# A minibinder against an archaeal GIY-YIG domain-containing protein

The surface this binder covers is a largely hydrophobic stretch of β-strands and neighboring helices on a GIY-YIG domain-containing protein from Archaea. The 70-residue binder pairs a short strand with one target strand and lays a helix alongside.

Target sequence: MKGVYILILKLDNNAGIKIGKLGNLNFKNGYYAYIGSALGTGGFKRVTRHFNVASGKNRTRKWHIDYLLPHSSVVCAVLLPTGEALECAVARTLAKFADRVPGFGCTDCSCPTHLLYSE

Starting binder: VSAEPYILLPNPEDADDESNRADLDFIYEDGKVSVALKDGTLEISPKLAKMLMKAKRALRETYRAWVAAQ

Predicted complex (target, then binder):
Amino acid sequence: MKGVYILILKLDNNAGIKIGKLGNLNFKNGYYAYIGSALGTGGFKRVTRHFNVASGKNRTRKWHIDYLLPHSSVVCAVLLPTGEALECAVARTLAKFADRVPGFGCTDCSCPTHLLYSE
Amino acid sequence: VSAEPYILLPNPEDADDESNRADLDFIYEDGKVSVALKDGTLEISPKLAKMLMKAKRALRETYRAWVAAQ
């Protein structure tokens, strides 16, 4: 099944973490929301890949989120089945209610971030 | 087949298990907040509940706005 998702993470402590080529970022303790799309052939299996990266069963470090996940507790994911590429619009809407982690998960898109923070 | 968001809880024994779902509906009782499971409820912290409510709102508002624009 395909769609858009929001991965909910908790950091129990403040942490400085190297996020691939984005460099070292400082993360406050609290809840984070990561918005992604699962529109590829595996669909929402991308979410289970995130669970595996967080647990240490998958040691691949391809995306920015892969560097953050081992430092976090994955609480859950919120899934919306859809064929539409809505992740940037979801990120813009969620940014009305949560703080941006600037540039996280963004390469060549107009999306302000894919990662948001709330105390 | 609804376009309503739902929760997927991680299964530590099998990360590919997508059957561990909860409804994205909140139950308020005696100053506590929970989510509904298939069989029972799961109490969650108020801070987690606030983040989940924000996530639900963002997904629903975005999808409904997209449908309306077609």

All structures and binding effects here come from computer modelling, not from experiment. Every substitution is in the binder, and each design is compared with the reference, the best design so far, which is initially the starting binder.

## Design 1

Q: What does p.Leu48Lys/p.Arg57Lys do in the binder's helix?

A: It is expected to reduce affinity sharply. Leu48 rests against the target's Tyr31 and Val75, whereas lysine keeps only Val75. Position 57 also loses its contact with target Phe97. A charge may suit the hydrophobic site around position 48 poorly, though the two effects are not separated.

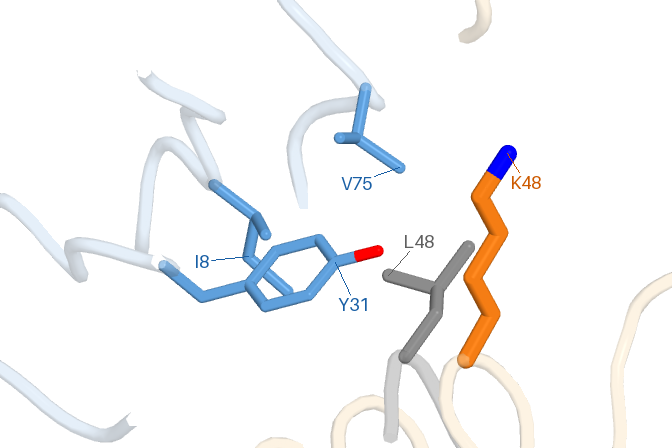
Binder p.Leu48Lys near target Ile8, Tyr31 and Val75, with the old side chain gray, the new one orange and target residues blue. These views use one predicted model apiece and draw its polar contacts as dashes; the text goes by what most predictions agree on, which may be fewer bonds.

## Design 2

Q: How does p.Leu48Gly fare alone?

A: This substitution is expected to reduce affinity. Glycine loses the target's Val75 and only grazes Tyr31. Removing leucine probably leaves a hydrophobic patch uncovered, and glycine may also loosen the helix.

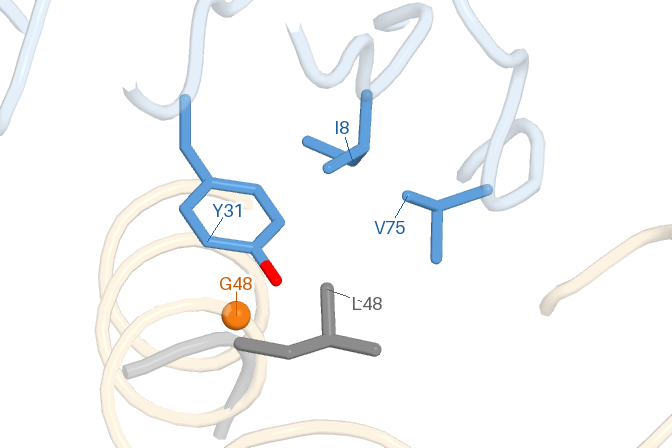
Binder p.Leu48Gly with target Ile8, Tyr31 and Val75.

## Design 3

Q: What follows from p.Glu4Trp/p.Leu52Tyr?

A: A large reduction in affinity is expected. In the loop, Glu4 brushes the target, while tryptophan finds no stable partner. In the helix, Leu52 lies loosely near target Ile8, Cys76 and Val78, and tyrosine presses against the first two. Closer contact could mean crowding here, but either substitution may be responsible.

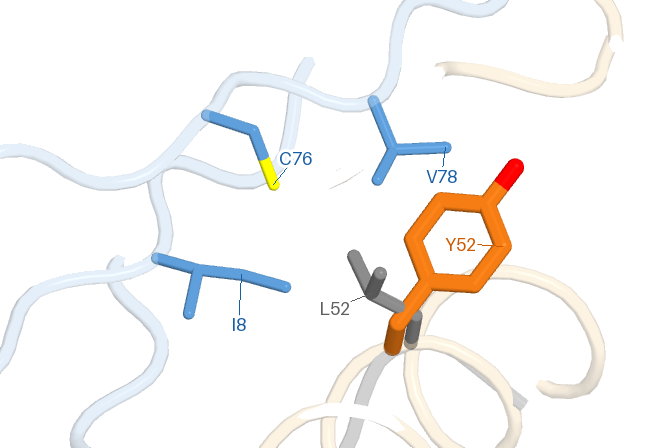
Binder p.Leu52Tyr with target Ile8, Cys76 and Val78.

## Design 4

Q: What is the effect of p.Ala3Glu/p.Thr62Ala?

A: Affinity is expected to stay about the same. In the loop, Glu3 settles against the target's Pro81, which alanine only skims. In the helix, Ala62 retains target Ala89 and Val90 but loses threonine's hydrogen bond to Thr93. That bond may matter little, or new contacts may compensate.

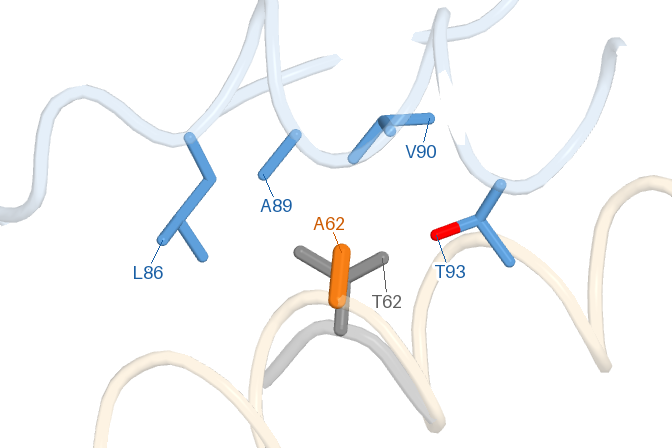
Binder p.Thr62Ala with target Leu86, Ala89, Val90 and Thr93.

## Design 5

Q: How does p.Glu13Val/p.Leu52Phe compare with the reference?

A: The pair is expected to reduce affinity greatly. Loop position 13 loses a faint contact with target Lys57, while Phe52 meets target Ile8, Val75 and Cys76. Both aromatic replacements at 52 accompany large predicted losses, suggesting too little room for a ring, although neither is tested alone.

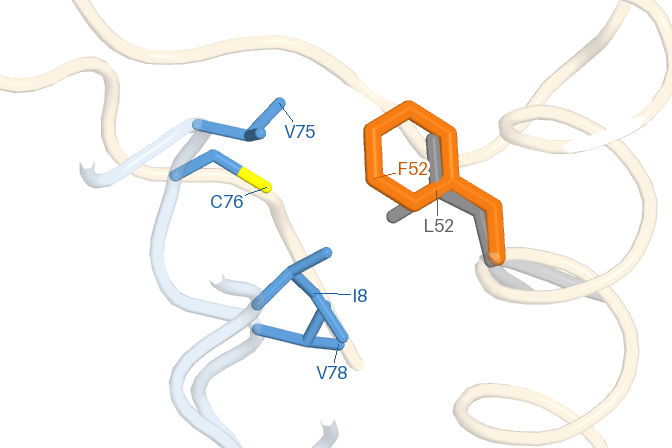
Binder p.Leu52Phe with target Ile8, Val75, Cys76 and Val78.

## Design 6

Q: What does p.Tyr6Arg do in the binder's strand?

A: It is expected to enhance affinity, and it becomes the reference. Arginine preserves the backbone hydrogen bond with target Leu79 but gives up tyrosine's packing against Leu79 and Pro81. Elsewhere, binder Ala3, Pro10 and Ala15 gain target Leu80, Val74 and Val47, respectively. The benefit may come from this resettling, since the local contacts do not explain it.

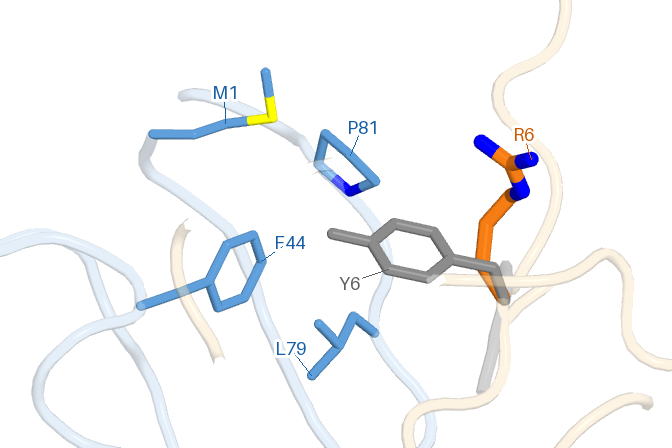
Binder p.Tyr6Arg with target Met1, Phe44, Leu79 and Pro81.

## Design 7

Q: What happens with the loop substitutions p.Pro12Glu/p.Glu18Lys?

A: Little change in affinity is expected. Position 12 loses only glancing contacts with target Phe51 and Lys57. Lys18 lies against target Met1 just as glutamate does, so this contact seems indifferent to the sign of the charge.

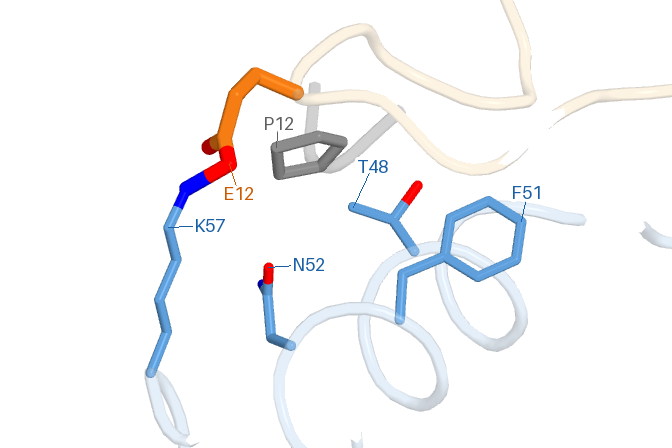
Binder p.Pro12Glu with target Thr48, Phe51, Asn52 and Lys57.

## Design 8

Q: How does p.Thr62Ala behave by itself?

A: It is expected to leave affinity essentially unchanged. Alanine again keeps the target's Ala89 and Val90 and forfeits the hydrogen bond to Thr93, against which binder Glu61 now rests. The threonine hydroxyl appears dispensable.

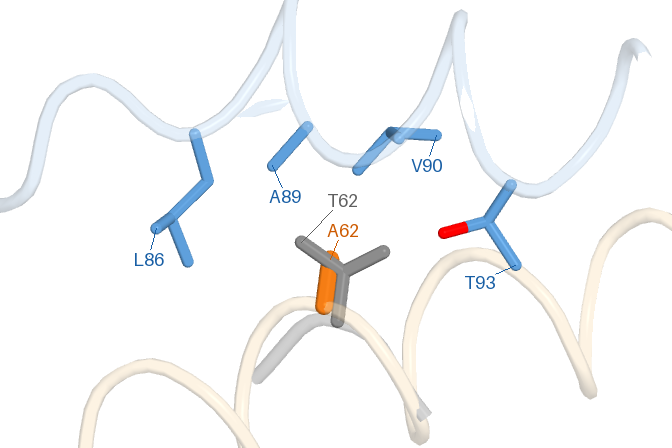
Binder p.Thr62Ala with target Leu86, Ala89, Val90 and Thr93.

## Design 9

Q: What comes of p.Arg21Leu/p.Asp23Leu, both in a loop?

A: Together they are expected to enhance affinity, and both carry forward. Arg21 lies against target Phe44 and Leu79, whereas Leu21 merely brushes Met1. Position 23 has no lasting target contact before or after. Binder Ala15 gains target Phe44, so the loop may sit differently, but the contacts offer no clear explanation.

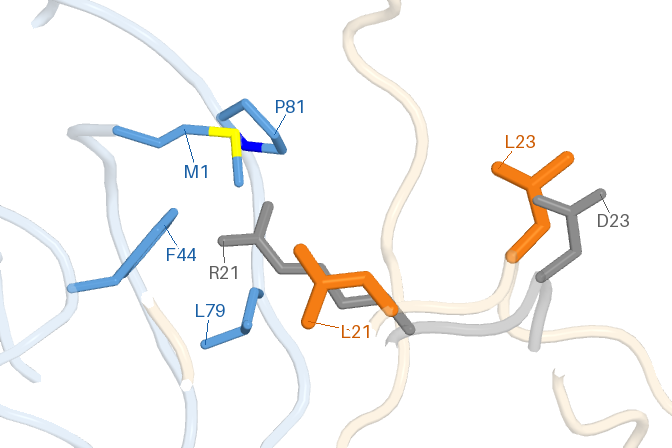
Binder p.Arg21Leu/p.Asp23Leu with target Met1, Phe44, Leu79 and Pro81.

## Design 10

Q: What does p.Asp14Asn/p.Arg57Ala change?

A: Affinity is expected to hold roughly steady. Loop position 14 loses a marginal contact with target Thr48, and alanine at 57 no longer reaches target Phe97. Arg57 therefore looks expendable, which points toward position 48 as the likelier problem in design 1.

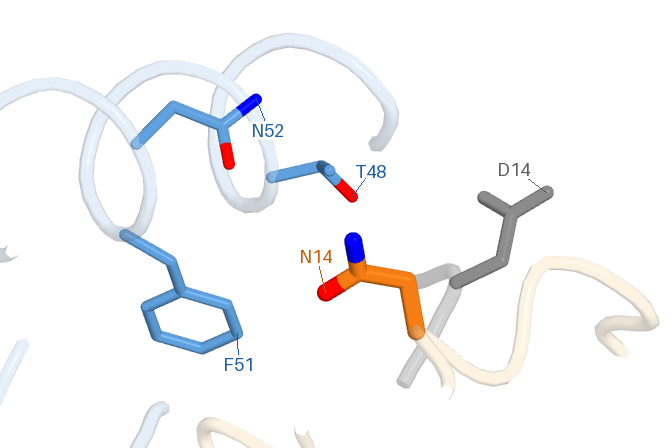
Binder p.Asp14Asn with target Thr48, Phe51 and Asn52.

## Design 11

Q: How does the binder respond to p.Leu8Val/p.Pro12Val?

A: Enhanced affinity is expected, making this the new reference. Val8 keeps leucine's contact with target Phe51 and its backbone hydrogen bond with Ala77, and adds packing against Ala77 and Leu79. Val12 only skims target Phe51, but nearby binder Asp14 gains a salt bridge to target Lys45, and Asp16 a hydrogen bond to the target's Phe44 backbone. Valine's preference for strands may help at 8, and replacing proline may let the loop adjust, though neither effect is isolated.

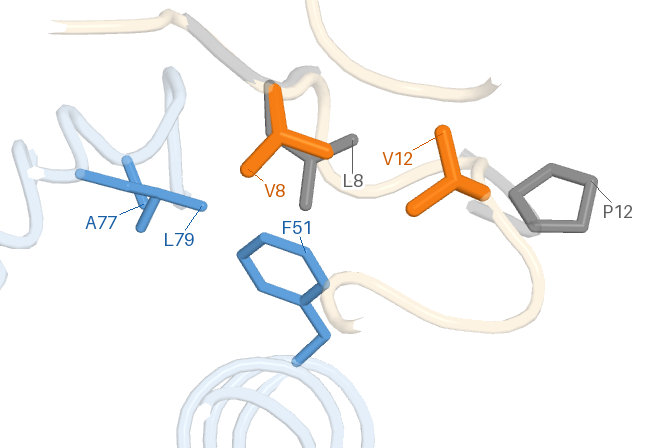
Binder p.Leu8Val/p.Pro12Val with target Phe51, Ala77 and Leu79.

## Design 12

Q: What results from p.Pro10Tyr/p.Tyr63Ser?

A: This combination is expected to reduce affinity. Pro10, just beyond the strand, nestles against target Phe51, Val74 and Val75. Tyrosine keeps the first two and hydrogen-bonds to the backbones of target Ser55 and Val75. In the helix, Ser63 largely loses tyrosine's contact with target Leu80. Lost hydrophobic packing at either site may outweigh the new bonds.

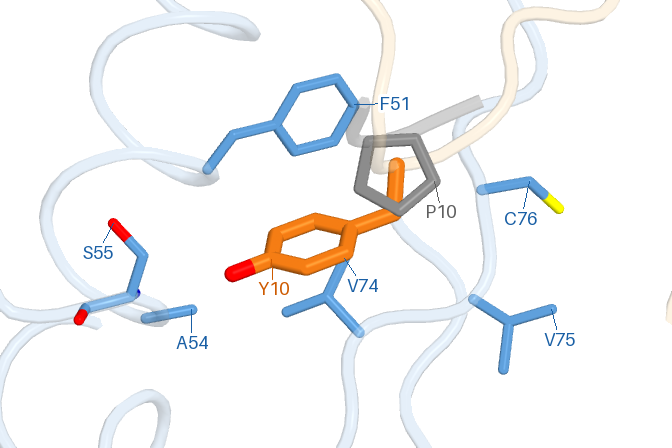
Binder p.Pro10Tyr with target Phe51, Ala54, Ser55, Val74, Val75 and Cys76.

## Design 13

Q: What is the outcome of p.Arg6Glu/p.Ala58Arg?

A: It is expected to reduce affinity severely, and the model cannot place the binder reliably. In the reference, Arg6 pairs with target Leu79 and touches Pro81, while Ala58 sits against target Thr93 and Leu94. Arginine may be too bulky for that helix contact, or charge reversal at 6 may be costly. Without a trustworthy pose, both ideas remain speculative.

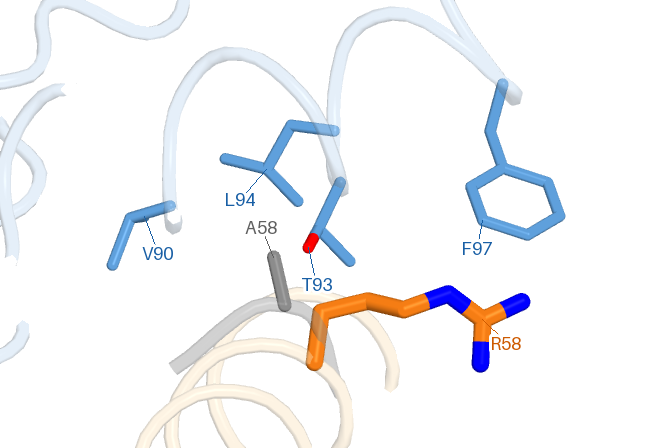
Binder p.Ala58Arg with target Val90, Thr93, Leu94 and Phe97.

## Design 14

Q: What does p.Pro10Lys do on its own?

A: Reduced affinity is expected. Lysine retains target Phe51 and Val74 but, like tyrosine, loses the packing against Val75. Proline's compact, rigid ring probably both fits this hydrophobic spot and steadies the loop.

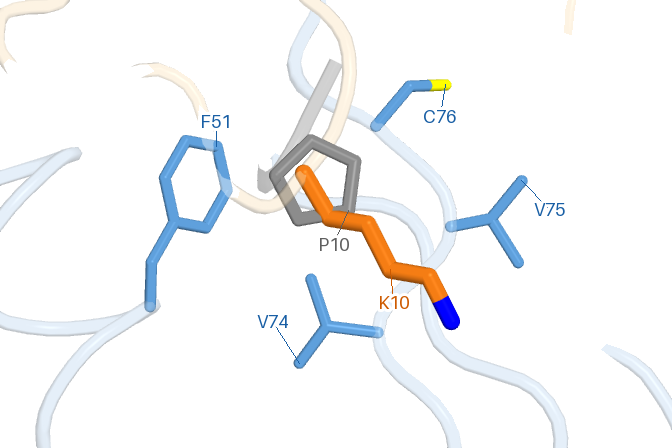
Binder p.Pro10Lys with target Phe51, Val74, Val75 and Cys76.

## Design 15

Q: How does p.Arg57Ser affect the interface?

A: No appreciable shift in affinity is expected. Serine loses the contact with target Phe97, and binder Lys54 drops its hydrogen bond to target Ser118. As with alanine, a long side chain at 57 seems unnecessary.

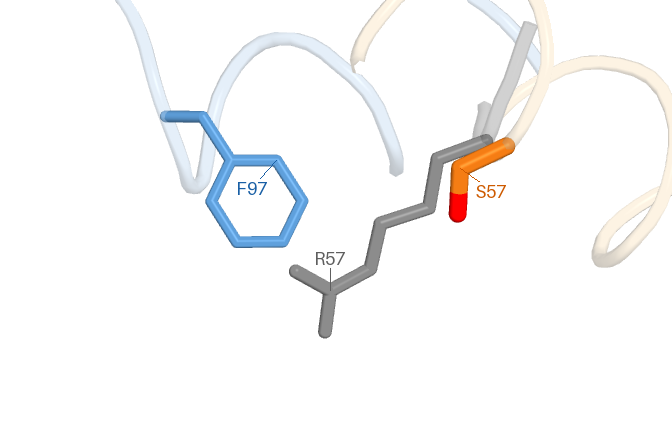
Binder p.Arg57Ser with target Phe97.

## Design 16

Q: What follows from p.Asp16Glu/p.Glu61Gln?

A: The pair is expected to leave affinity much as it is. Glu16 preserves aspartate's hydrogen bonds to the backbones of target Met1 and Phe44, though it no longer packs against Phe44. Position 61 stays at the fringe of target Thr93 and Phe97. Both conservative changes keep most existing interactions.

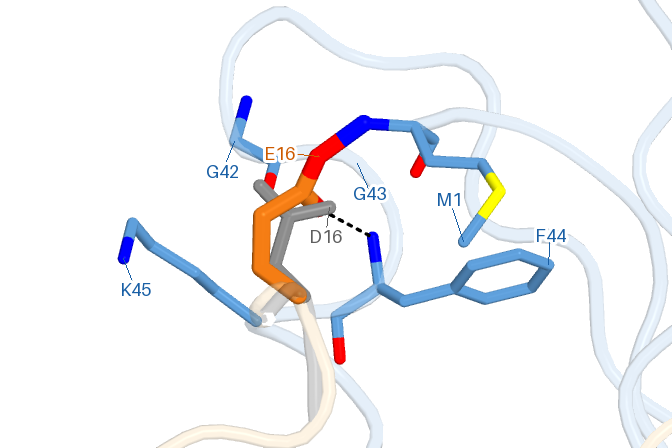
Binder p.Asp16Glu with target Met1, Gly42, Gly43, Phe44 and Lys45.

## Design 17

Q: How does p.Pro5Asn/p.Leu21Glu fare?

A: It is expected to reduce affinity. Pro5, just before the strand, rests on target Leu80, which asparagine only grazes. Leu21 lies against target Leu79 in this reference, and glutamate keeps that contact while bringing a charge to it. Either polar replacement could be a poor match for these leucines.

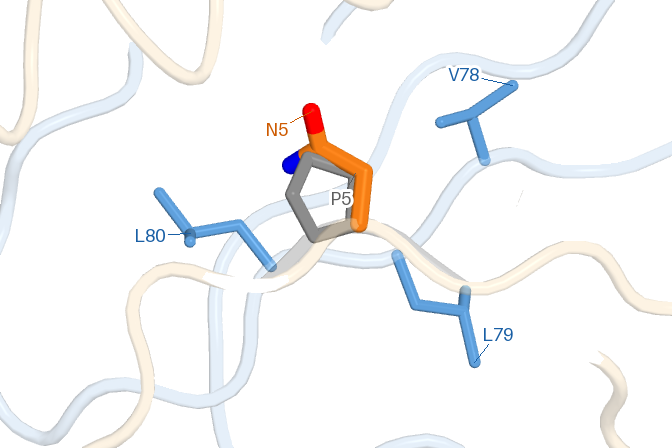
Binder p.Pro5Asn with target Val78, Leu79 and Leu80.

## Design 18

Q: What is the effect of p.Ala3Thr/p.Glu18Leu?

A: Affinity is expected to remain comparable. Thr3, like alanine, only skims target Leu80 and Pro81, and Leu18 preserves the contact with target Met1. Both loop positions appear tolerant of varied chemistry.

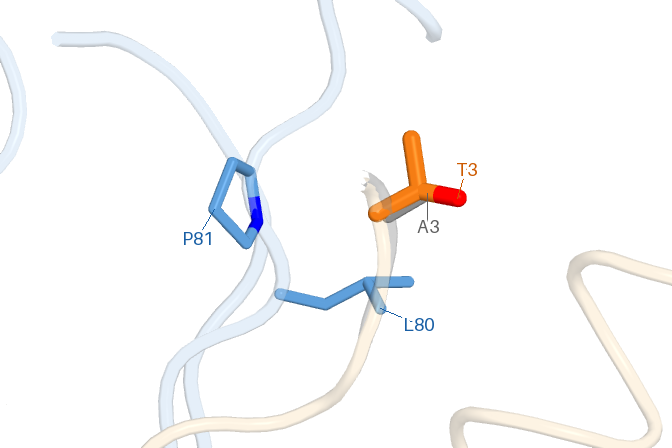
Binder p.Ala3Thr with target Leu80 and Pro81.

## Design 19

Q: What does p.Lys54Val do in the helix?

A: It is expected to make little difference to affinity. Valine still lies against target Phe97 but cannot form lysine's hydrogen bonds to the Phe97 backbone and Ser118. These bonds may add little because water competes for the same groups.

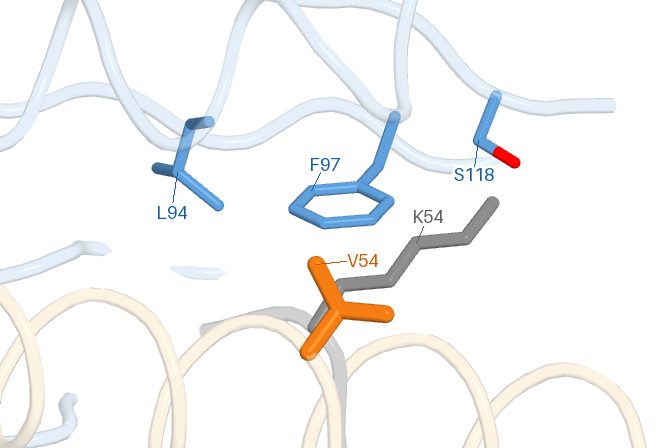
Binder p.Lys54Val with target Leu94, Phe97 and Ser118.

## The resulting binder

The best overall is design 11, which carries p.Tyr6Arg/p.Leu8Val/p.Pro12Val/p.Arg21Leu/p.Asp23Leu. These substitutions are expected to enhance affinity greatly over the starting binder, and the interface is modelled with confidence.

Final binder: VSAEPRIVLPNVEDADDESNLALLDFIYEDGKVSVALKDGTLEISPKLAKMLMKAKRALRETYRAWVAAQ

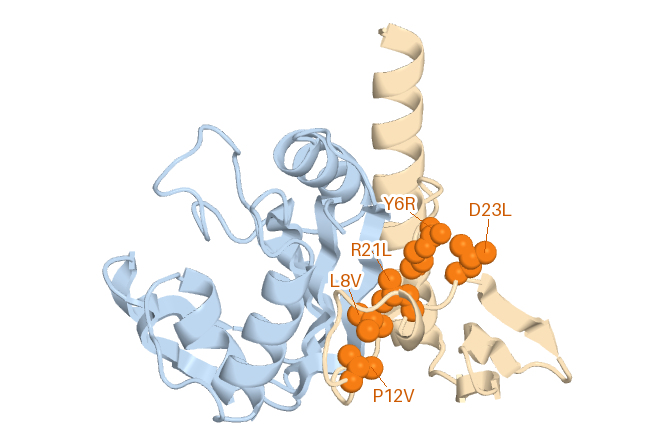
The whole final complex, with the target pale blue, the binder pale orange and side chains that differ from the start as orange spheres.

## What this target wants

The predictions favor a binder strand whose positions 6 and 8 pair with the backbone of target Leu79 and Ala77. Arginine is preferred to tyrosine at 6, and valine at 8 is favored together with valine at 12. Proline at 10 suits the target's Phe51, Val74 and Val75. With less certainty, the predictions also favor Pro5, leucines at 21 and 23, and acidic residues at 14 and 16 near target Lys45 and Phe44.

Along the helix, the modelled interface is mainly hydrophobic. Leu48 covers target Tyr31 and Val75, small Ala58 fits against Thr93 and Leu94, and binder Tyr63 meets target Leu80. Binder Met51, Ala55, Leu59 and Trp66 also pack against the target, though they are never varied. Positions 3, 18, 54, 57, 61 and 62 tolerate change, and the side-chain hydrogen bonds at 54 and 62 appear optional.

The predictions argue against glycine at 48 and lysine at 10. Lysine at 48, aromatic rings at 52, arginine at 58, glutamate at 6 and polar replacements at 5, 21 and 63 are also suspect, though each is seen only alongside another substitution.